Nanobody variants against ribonuclease P protein component 4

The target, ribonuclease P protein component 4: MIHRNQDPKLQQIARERIDILFREAKLNPEYANRYVFLARKIAMKLNVKIPKEYKMRYCHNCYKYFTSKNVSIRTNAKTKAVEYRCKACGHANRYGYAREKV

The starting nanobody: QVQLVESGGGLVQAGGSLRLSCAASGSINLIFLWGWYRQAPGKQRELVAVIGETGITDYADSVEGRSTISSDNAKNTVYLQLSSLKPEDTAVYYCNALDLGDDDDLTLMEYWGQGTQVTVSS

Predicted starting complex, target first:
């Protein structure tokens, strides 16, 4: 017997629904926080990863969807990271970067 | 490999406007964050503006209210419009891109352009 969180067909449906939710979050800002919540629940339930590009669109502490009004974006040359600082809760998503070597 | 090429620099009169462009070419997955930076002689490179792939923007205080960053993701191009130019805007302007890359980790790939000189005369 295959558990729901190991069923490849259900996992593929979950990935498609997550894609739809993030598309709708971009188009519908007033519902975006709700769509992030739903996408996270689907990912946990079906044991699938939310793609990296979508995870970077919301705060990893309070899960609010980022807008120009609720985030500050700065790079830190000492740590070689970009920081997306959520103005609602103060948490910063941090992403390391590497320079292309020629 | 990714190349960033800036254009639109040159000599501009104070009070005027400039429009810079930067186009990316090469093996790009998804440019997650575009940035414009500038460096005046003897000063550290400073942020001017950034724009994310969803269209969110942030501006340095020194240019807020007189600058606009925009992008055309289909052309892998970012633009900076800066108006009410002042002599202190004289600098080399650099395009920056953070590409998402191909792997599963959250490490981004950073690319810089070679820079374009902007000189604001009084």
């Amino acid at each position: 017997m295959i558990h729901r969180n190991q069923d490849p067909k259900l996992q593929q449906i979950a990935r498609e629904r997550i894609d739809i939710l993030f598309r709708e979050a971009k188009l519908n800002p007033e519902y975006a926080n709700r769509y992030v919540f739903l996408a996270r629940k689907i990912a946990m339930k079906l044991n699938v990863k939310i793609p990296k590009e979508y995870k970077m669109r919301y705060c990893h502490n309070c899960y609010k969807y980022f807008t120009s009004k609720n985030v500050s974006i700065r790079t830190n040359a000492k740590t070689k990271a970009v920081e997306y600082r959520c103005k609602a809760c103060g948490h910063a998503n941090r992403y390391g970067y590497a320079r292309e070597k020629v | 490999q990714v190349q960033l090429v800036e254009s639109g620099g040159g000599l501009v009169q104070a009070g005027g406007s400039l429009r810079l462009s930067c186009a990316a070419s090469g093996s790009i997955n998804l440019i997650f964050l575009w940035g414009w930076y500038r460096q005046a002689p003897g000063k550290q490179r400073e942020l001017v503006a950034v724009i994310g792939e969803t269209g969110i923007t942030d501006y340095a205080d020194s240019v807020e209210g007189r600058s606009t960053i925009s992008s055309d993701n289909a052309k892998n191009t970012v633009y900076l419009q800066l108006s009410s130019l002042k002599p202190e805007d004289t600098a080399v302007y650099y395009c920056n891109a953070l590409d998402l890359g191909d792997d599963d980790d959250l490490t981004l790939m950073e690319y810089w352009g070679q820079g374009t000189q902007v000189t604001v005369s009084s």

The nanobody's CDR1 and CDR2 cover target M56, R57, I73 and Y84, while CDR3 runs past target K52 and pairs with the target strand spanning Y95 to A98. Numbering is sequential along each chain, with no antibody scheme. All structures here are computed, so every effect on binding is a prediction rather than a measurement. Swaps are made in the parent, the best binder so far, and carry forward only where stated.

The predicted outcome of V50G and Y59R, both in CDR2, is a large loss of binding. Binder V50 rests on target I73 in the parent, and Y59 only grazes target R74. Glycine removes that hydrophobic support, but the variant cannot be placed reliably, so the cause is uncertain.

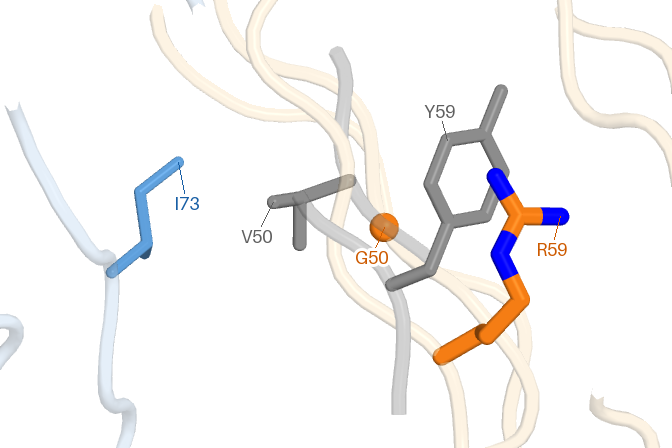
V50G and Y59R near target I73, with old side chains gray, new ones orange and target residues blue. Each close-up shows one of several predicted models, with close polar atoms joined by dashes; the discussion ignores those that don't recur across predictions.

For E53Y in CDR2 and L106V in CDR3, the computed consequence is a loss. The tyrosine lies against target M56, R57 and Y84 but gives up a salt bridge to R57, while the shorter valine scarcely reaches target K52 and Y95. Either could be responsible.

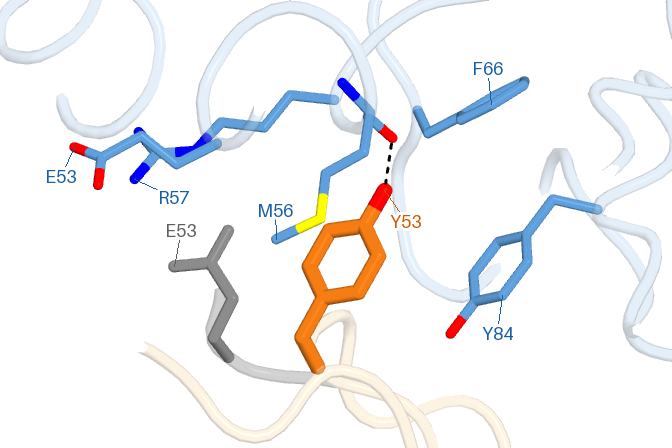
E53Y beside target M56, R57 and Y84.

Once D103E and L106I enter CDR3, the nanobody is predicted to bind more tightly. The aspartate only brushes target K52, whereas the longer glutamate meets target P51 and K52 and hydrogen-bonds to the K52 backbone. That reach may outweigh the isoleucine's lost packing on target K52 and Y95. Both swaps carry forward.

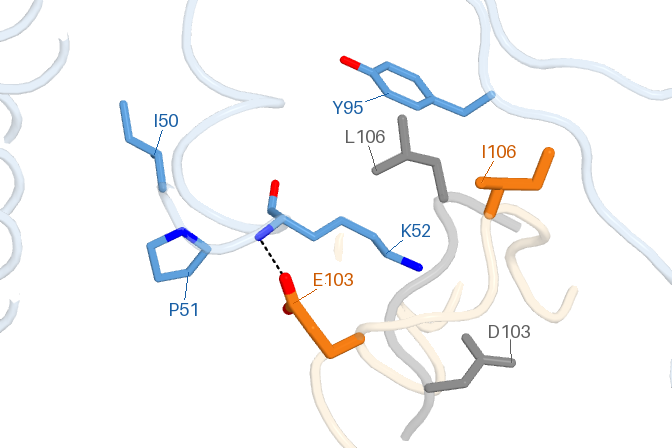
D103E and L106I with target P51, K52 and Y95.

In this new parent, T57N in CDR2 and L100F in CDR3 leave predicted binding about the same. Asparagine preserves the threonine's hydrogen bonds to target S68. Phenylalanine reaches target M56 as binder L108 loses it, possibly an even trade. The parent stays.

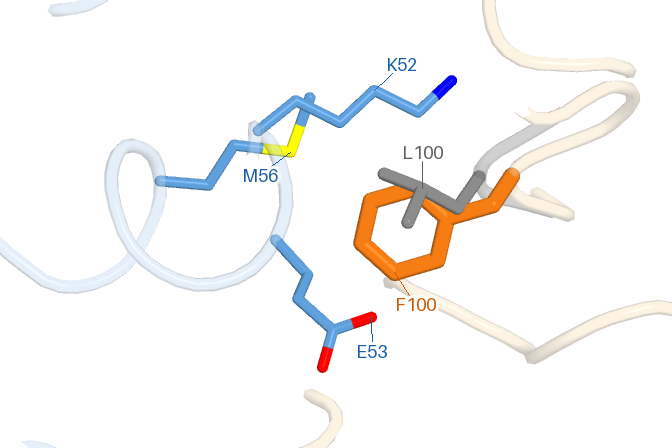
L100F beside target K52, E53 and M56.

The modelled outcome of L33I in CDR1 and I106L in CDR3 is a large loss. Binder residue 33 extends its contacts from target I73 to V82 and Y84, and the restored leucine regains target Y95. Packing on target R57, F66 and R74 lapses elsewhere, but the contacts do not clearly explain so steep a drop.

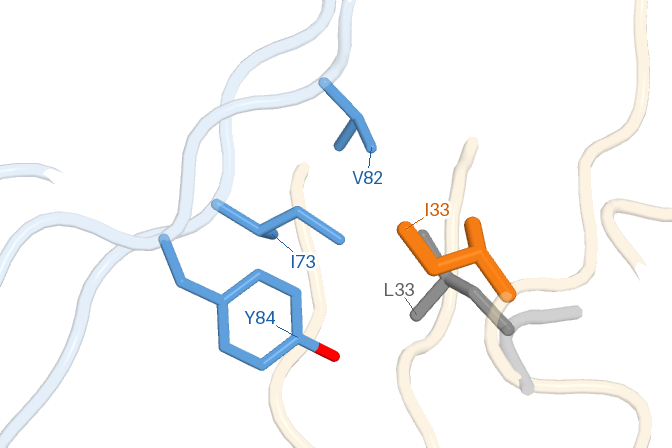
L33I among target I73, V82 and Y84.

Y59F in CDR2 and L108D in CDR3 bring a large predicted loss. Binder residue 59 remains peripheral. L108 nestles against target M56, Y95 and Y97, and aspartate surrenders that packing and a backbone bond to target G96. Its new salt bridge to target K52 seems poor compensation.

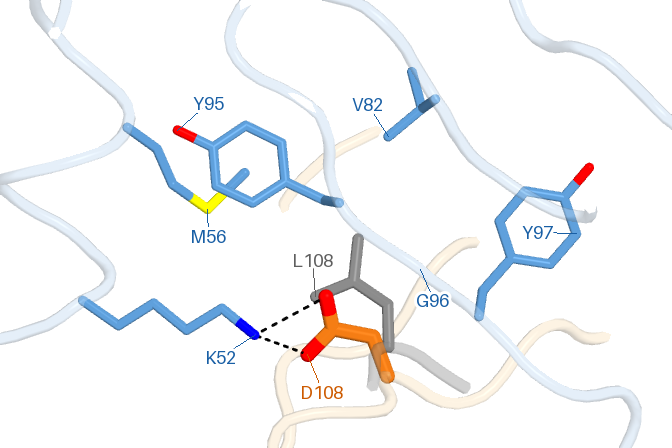
L108D with target K52, M56, Y95 and Y97.

With I56L in CDR2 and E110F in CDR3, the nanobody is expected to bind more weakly. Leucine trades target Y84 for V71. Phenylalanine cannot keep the glutamate's salt bridge to target R99, and its backbone pairing moves from target A98 to R99 and K101, suggesting that the strand slips.

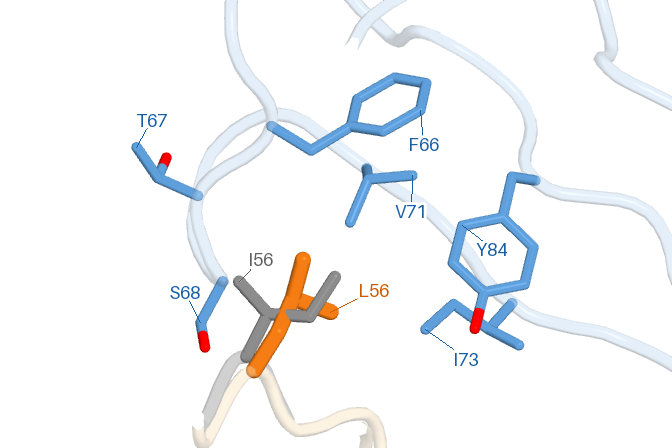
I56L among target F66, V71, I73 and Y84.

In CDR3, L108R and E110D sharply reduce predicted binding. Arginine still lies along target Y95 and Y97 but loses M56. Aspartate keeps the negative charge yet, perhaps for lack of length, loses the salt bridge to target R99 and the backbone bond to A98.

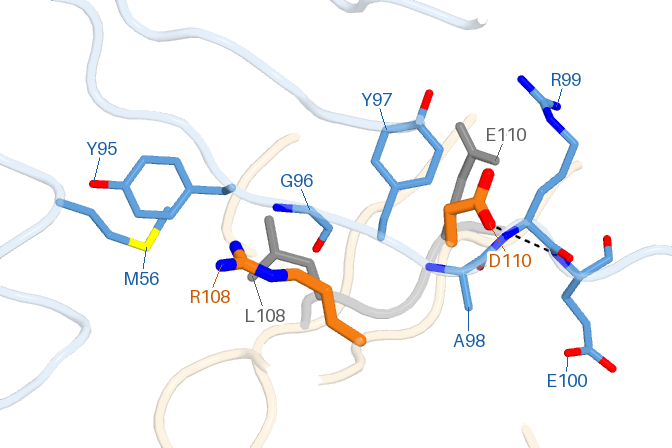
L108R and E110D with target M56, Y95, Y97 and R99.

The computed result of L30I in CDR1 and I56R in CDR2 is a large loss. In the parent, L30 touches target E53, and I56 sits among target F66, T67, I73 and Y84. A long, charged arginine probably suits that mostly hydrophobic patch badly, though no dependable complex emerges to show it.

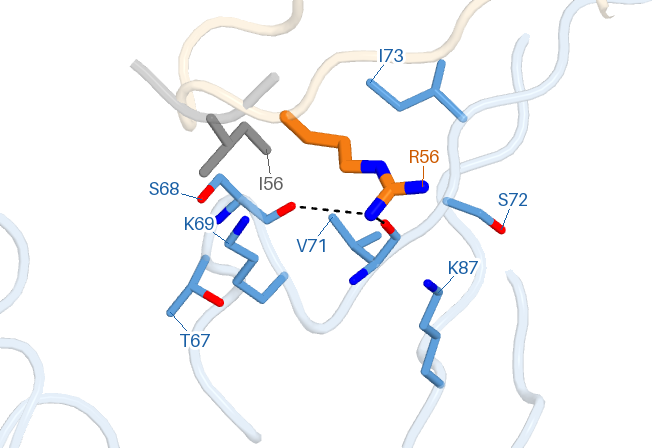
I56R near target T67, S68, V71 and I73.

For T57I in CDR2 and L100V in CDR3, the predicted consequence is a loss. Isoleucine lacks the threonine's hydroxyl and keeps only the backbone bond to target S68. The smaller valine withdraws from target K52 and E53, so both swaps plausibly cost something.

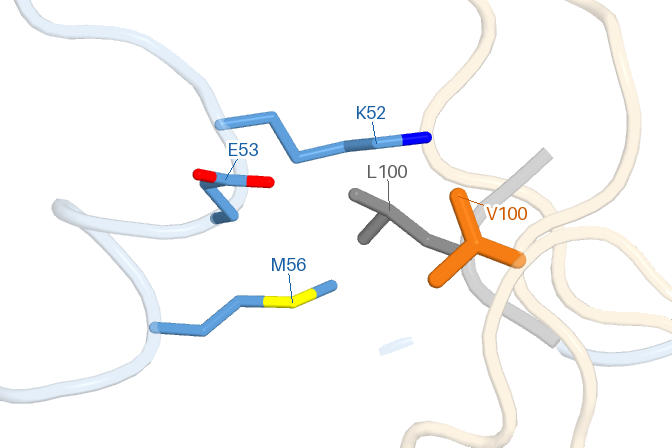
L100V beside target K52, E53 and M56.

Once E53W enters CDR2 and M109H enters CDR3, modelled binding becomes much weaker. Tryptophan replaces the salt bridge to target R57 with packing on M56 and R57, while histidine loosens the methionine's hold on target A98 to E100. As with tyrosine, a ring at binder position 53 seems no substitute for charge.

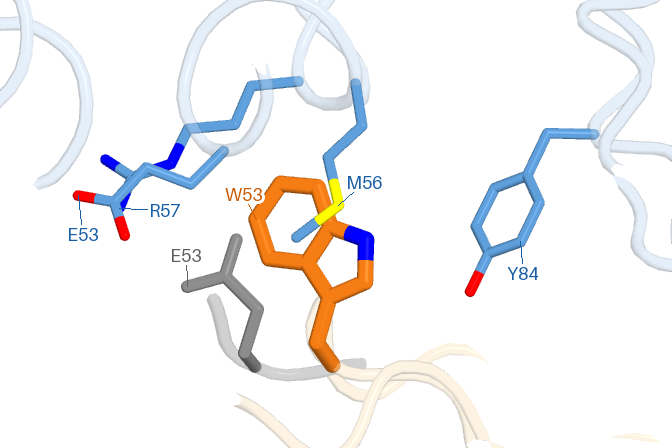
E53W beside target M56, R57 and Y84.

In this binder, L33E in CDR1 and E103D in CDR3 reduce predicted binding. The new glutamate exchanges hydrophobic contact with target I73 for a hydrogen bond to Y84. The shorter aspartate has a backbone bond to target K52 but no longer packs against it or P51.

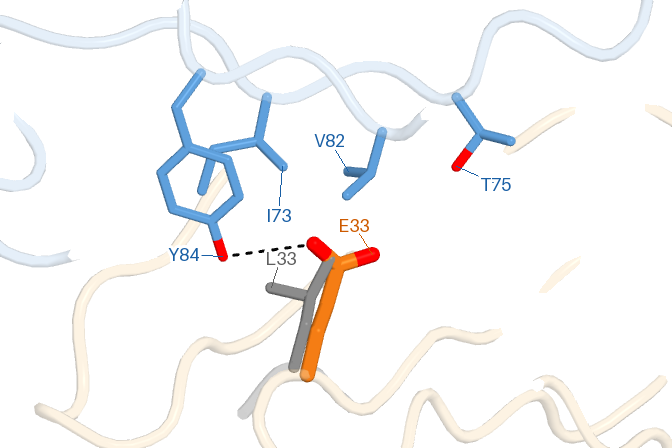
L33E among target I73, V82 and Y84.

The expected outcome of D58T in CDR2 and E110Y in CDR3 is a loss. Threonine keeps the hydrogen bond to the target I73 backbone but drops the salt bridge to R74. Tyrosine bonds to target T75, forfeits the R99 bridge and shifts its backbone pairing to target K101. Losing either acid may matter.

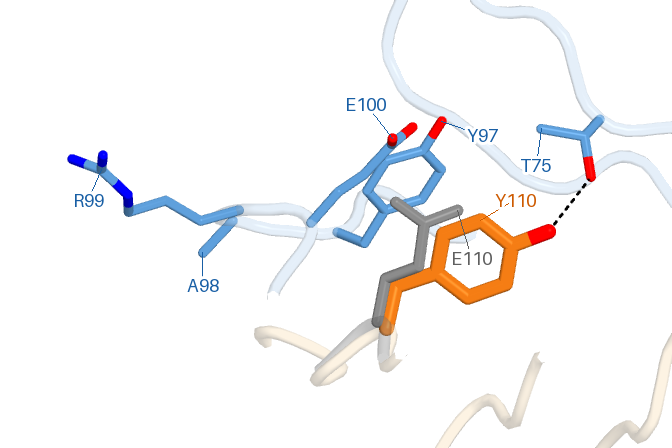
E110Y with target T75, Y97 and R99.

T54M and I56P, both in CDR2, bring a predicted gain. Methionine keeps target R57 and stretches to Y65, while proline leaves target F66, T67 and Y84 to sit on S68, V71 and I73. Binder T57 and D58 lose backbone-mediated bonds, but binder F32 gains one to target Y84, binder L33 reaches target V82, and binder E110 bridges to target K80. The gain may come from this wider reseating. Both swaps carry forward.

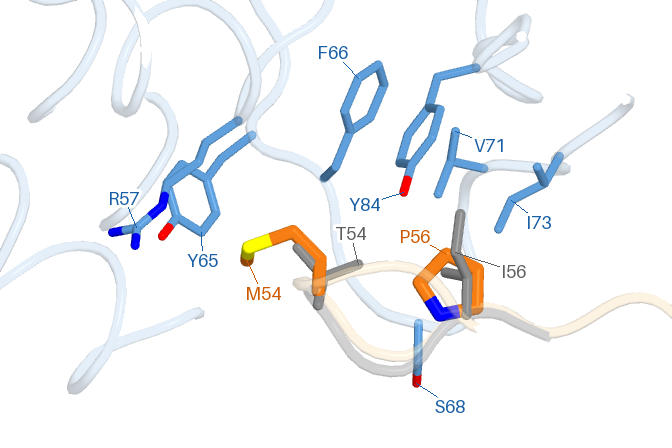
T54M and I56P with target R57, Y65, V71 and I73, the old binder laid onto the new pose.

With V50I and G52R in its CDR2, the new parent is predicted to bind far more weakly. Binder V50 and G52 both lie at the edge of contact with target I73. Larger side chains may crowd this spot, although the variant has no trustworthy placement to check.

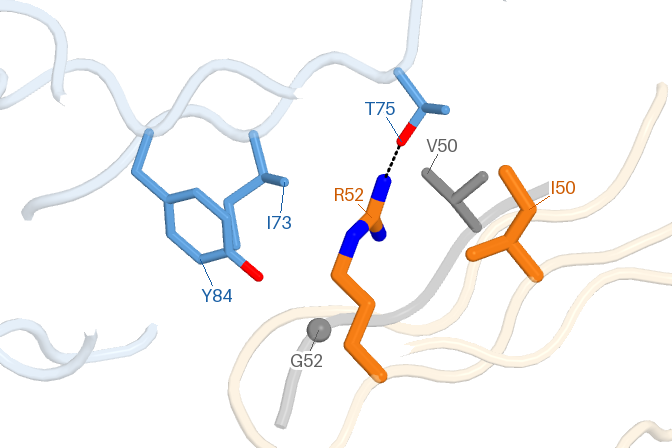
V50I and G52R near target I73, T75 and Y84.

G52P in CDR2 and E110D in CDR3 greatly reduce computed binding. Proline may restrict a backbone that needs glycine's freedom, and aspartate may fall short of the glutamate's partners, target K80 and R99. Neither idea can be checked, since the binder's position is unresolved.

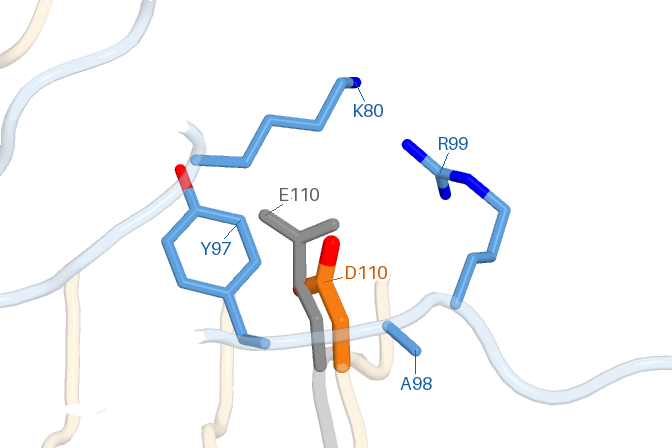
E110D with target K80, Y97 and R99.

The predicted outcome of F32Y in CDR1 and L108K in CDR3 is a large loss. Tyrosine trades packing on target Y84 and Y95 for V82. Lysine loses target M56, Y95 and the G96 backbone bond, again suggesting that charge is unwelcome at binder position 108.

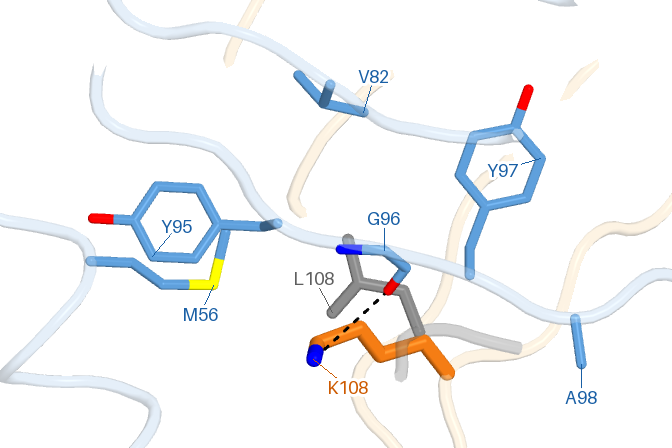
L108K among target M56, Y95, G96 and Y97.

For G52A and P56I in CDR2, the modelled consequence is a large loss. Alanine, like glycine, only skims target I73 and Y84, and isoleucine returns to target F66 and T67. The recently gained contacts of binder F32, L33 and E110 disappear, so either swap may undo the reseating.

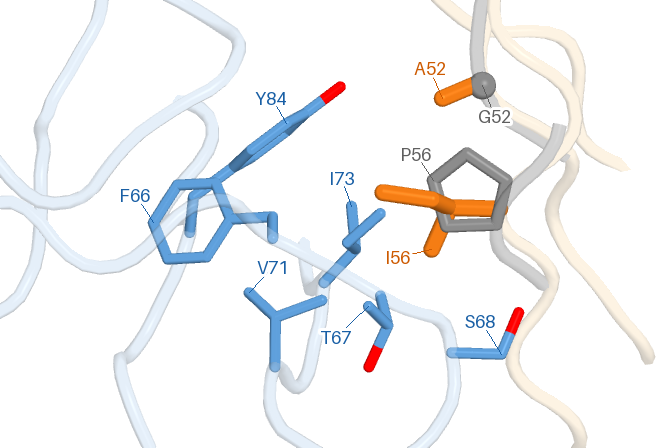
G52A and P56I with target F66, T67, I73 and Y84, the old binder laid onto the new pose.

Once T107D and E110I enter CDR3, predicted binding weakens. Aspartate spreads from target G96 onto Y97 and A98, but isoleucine loses the salt bridges to target K80 and R99 and the backbone bond to A98, which likely costs more.

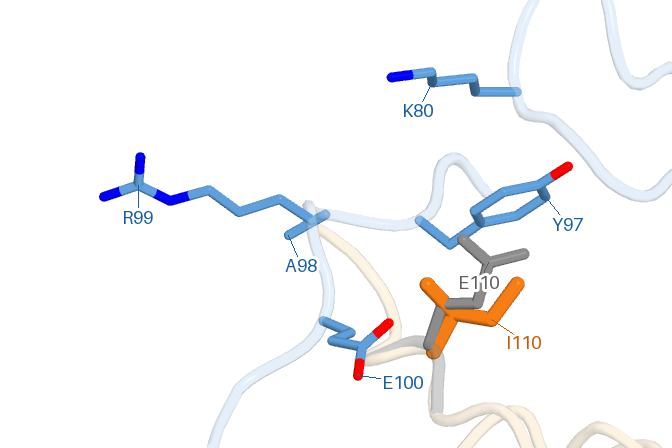
E110I with target K80, Y97, A98 and R99.

The best design carries T54M, I56P, D103E and L106I, and is predicted to bind far better than the start: QVQLVESGGGLVQAGGSLRLSCAASGSINLIFLWGWYRQAPGKQRELVAVIGEMGPTDYADSVEGRSTISSDNAKNTVYLQLSSLKPEDTAVYYCNALDLGDEDDITLMEYWGQGTQVTVSS

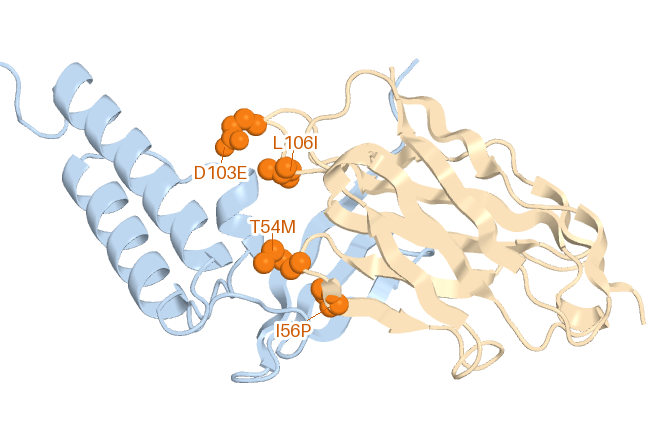
The final complex, with the target pale blue, the binder pale orange and the changed side chains as orange spheres.

The predictions favor a CDR3 whose backbone pairs with target G96 and A98. Binder position 108 needs a hydrophobic side chain, here leucine, against target M56, Y95 and Y97, and position 110 needs glutamate's charge and length for target K80 and R99. Binder E103 and a sizeable nonpolar residue at 100 cover target K52. In CDR1 and CDR2, the models favor F32 and L33 on the hydrophobic face, an acid at 53 opposite target R57, and M54 together with P56.

The predictions argue against charge at binder position 108, aromatics at 53, and replacing G52 or E110. Extra contacts alone are an unreliable guide. Because every variant contains two swaps, these preferences are inferences, best supported where several substitutions at a position agree.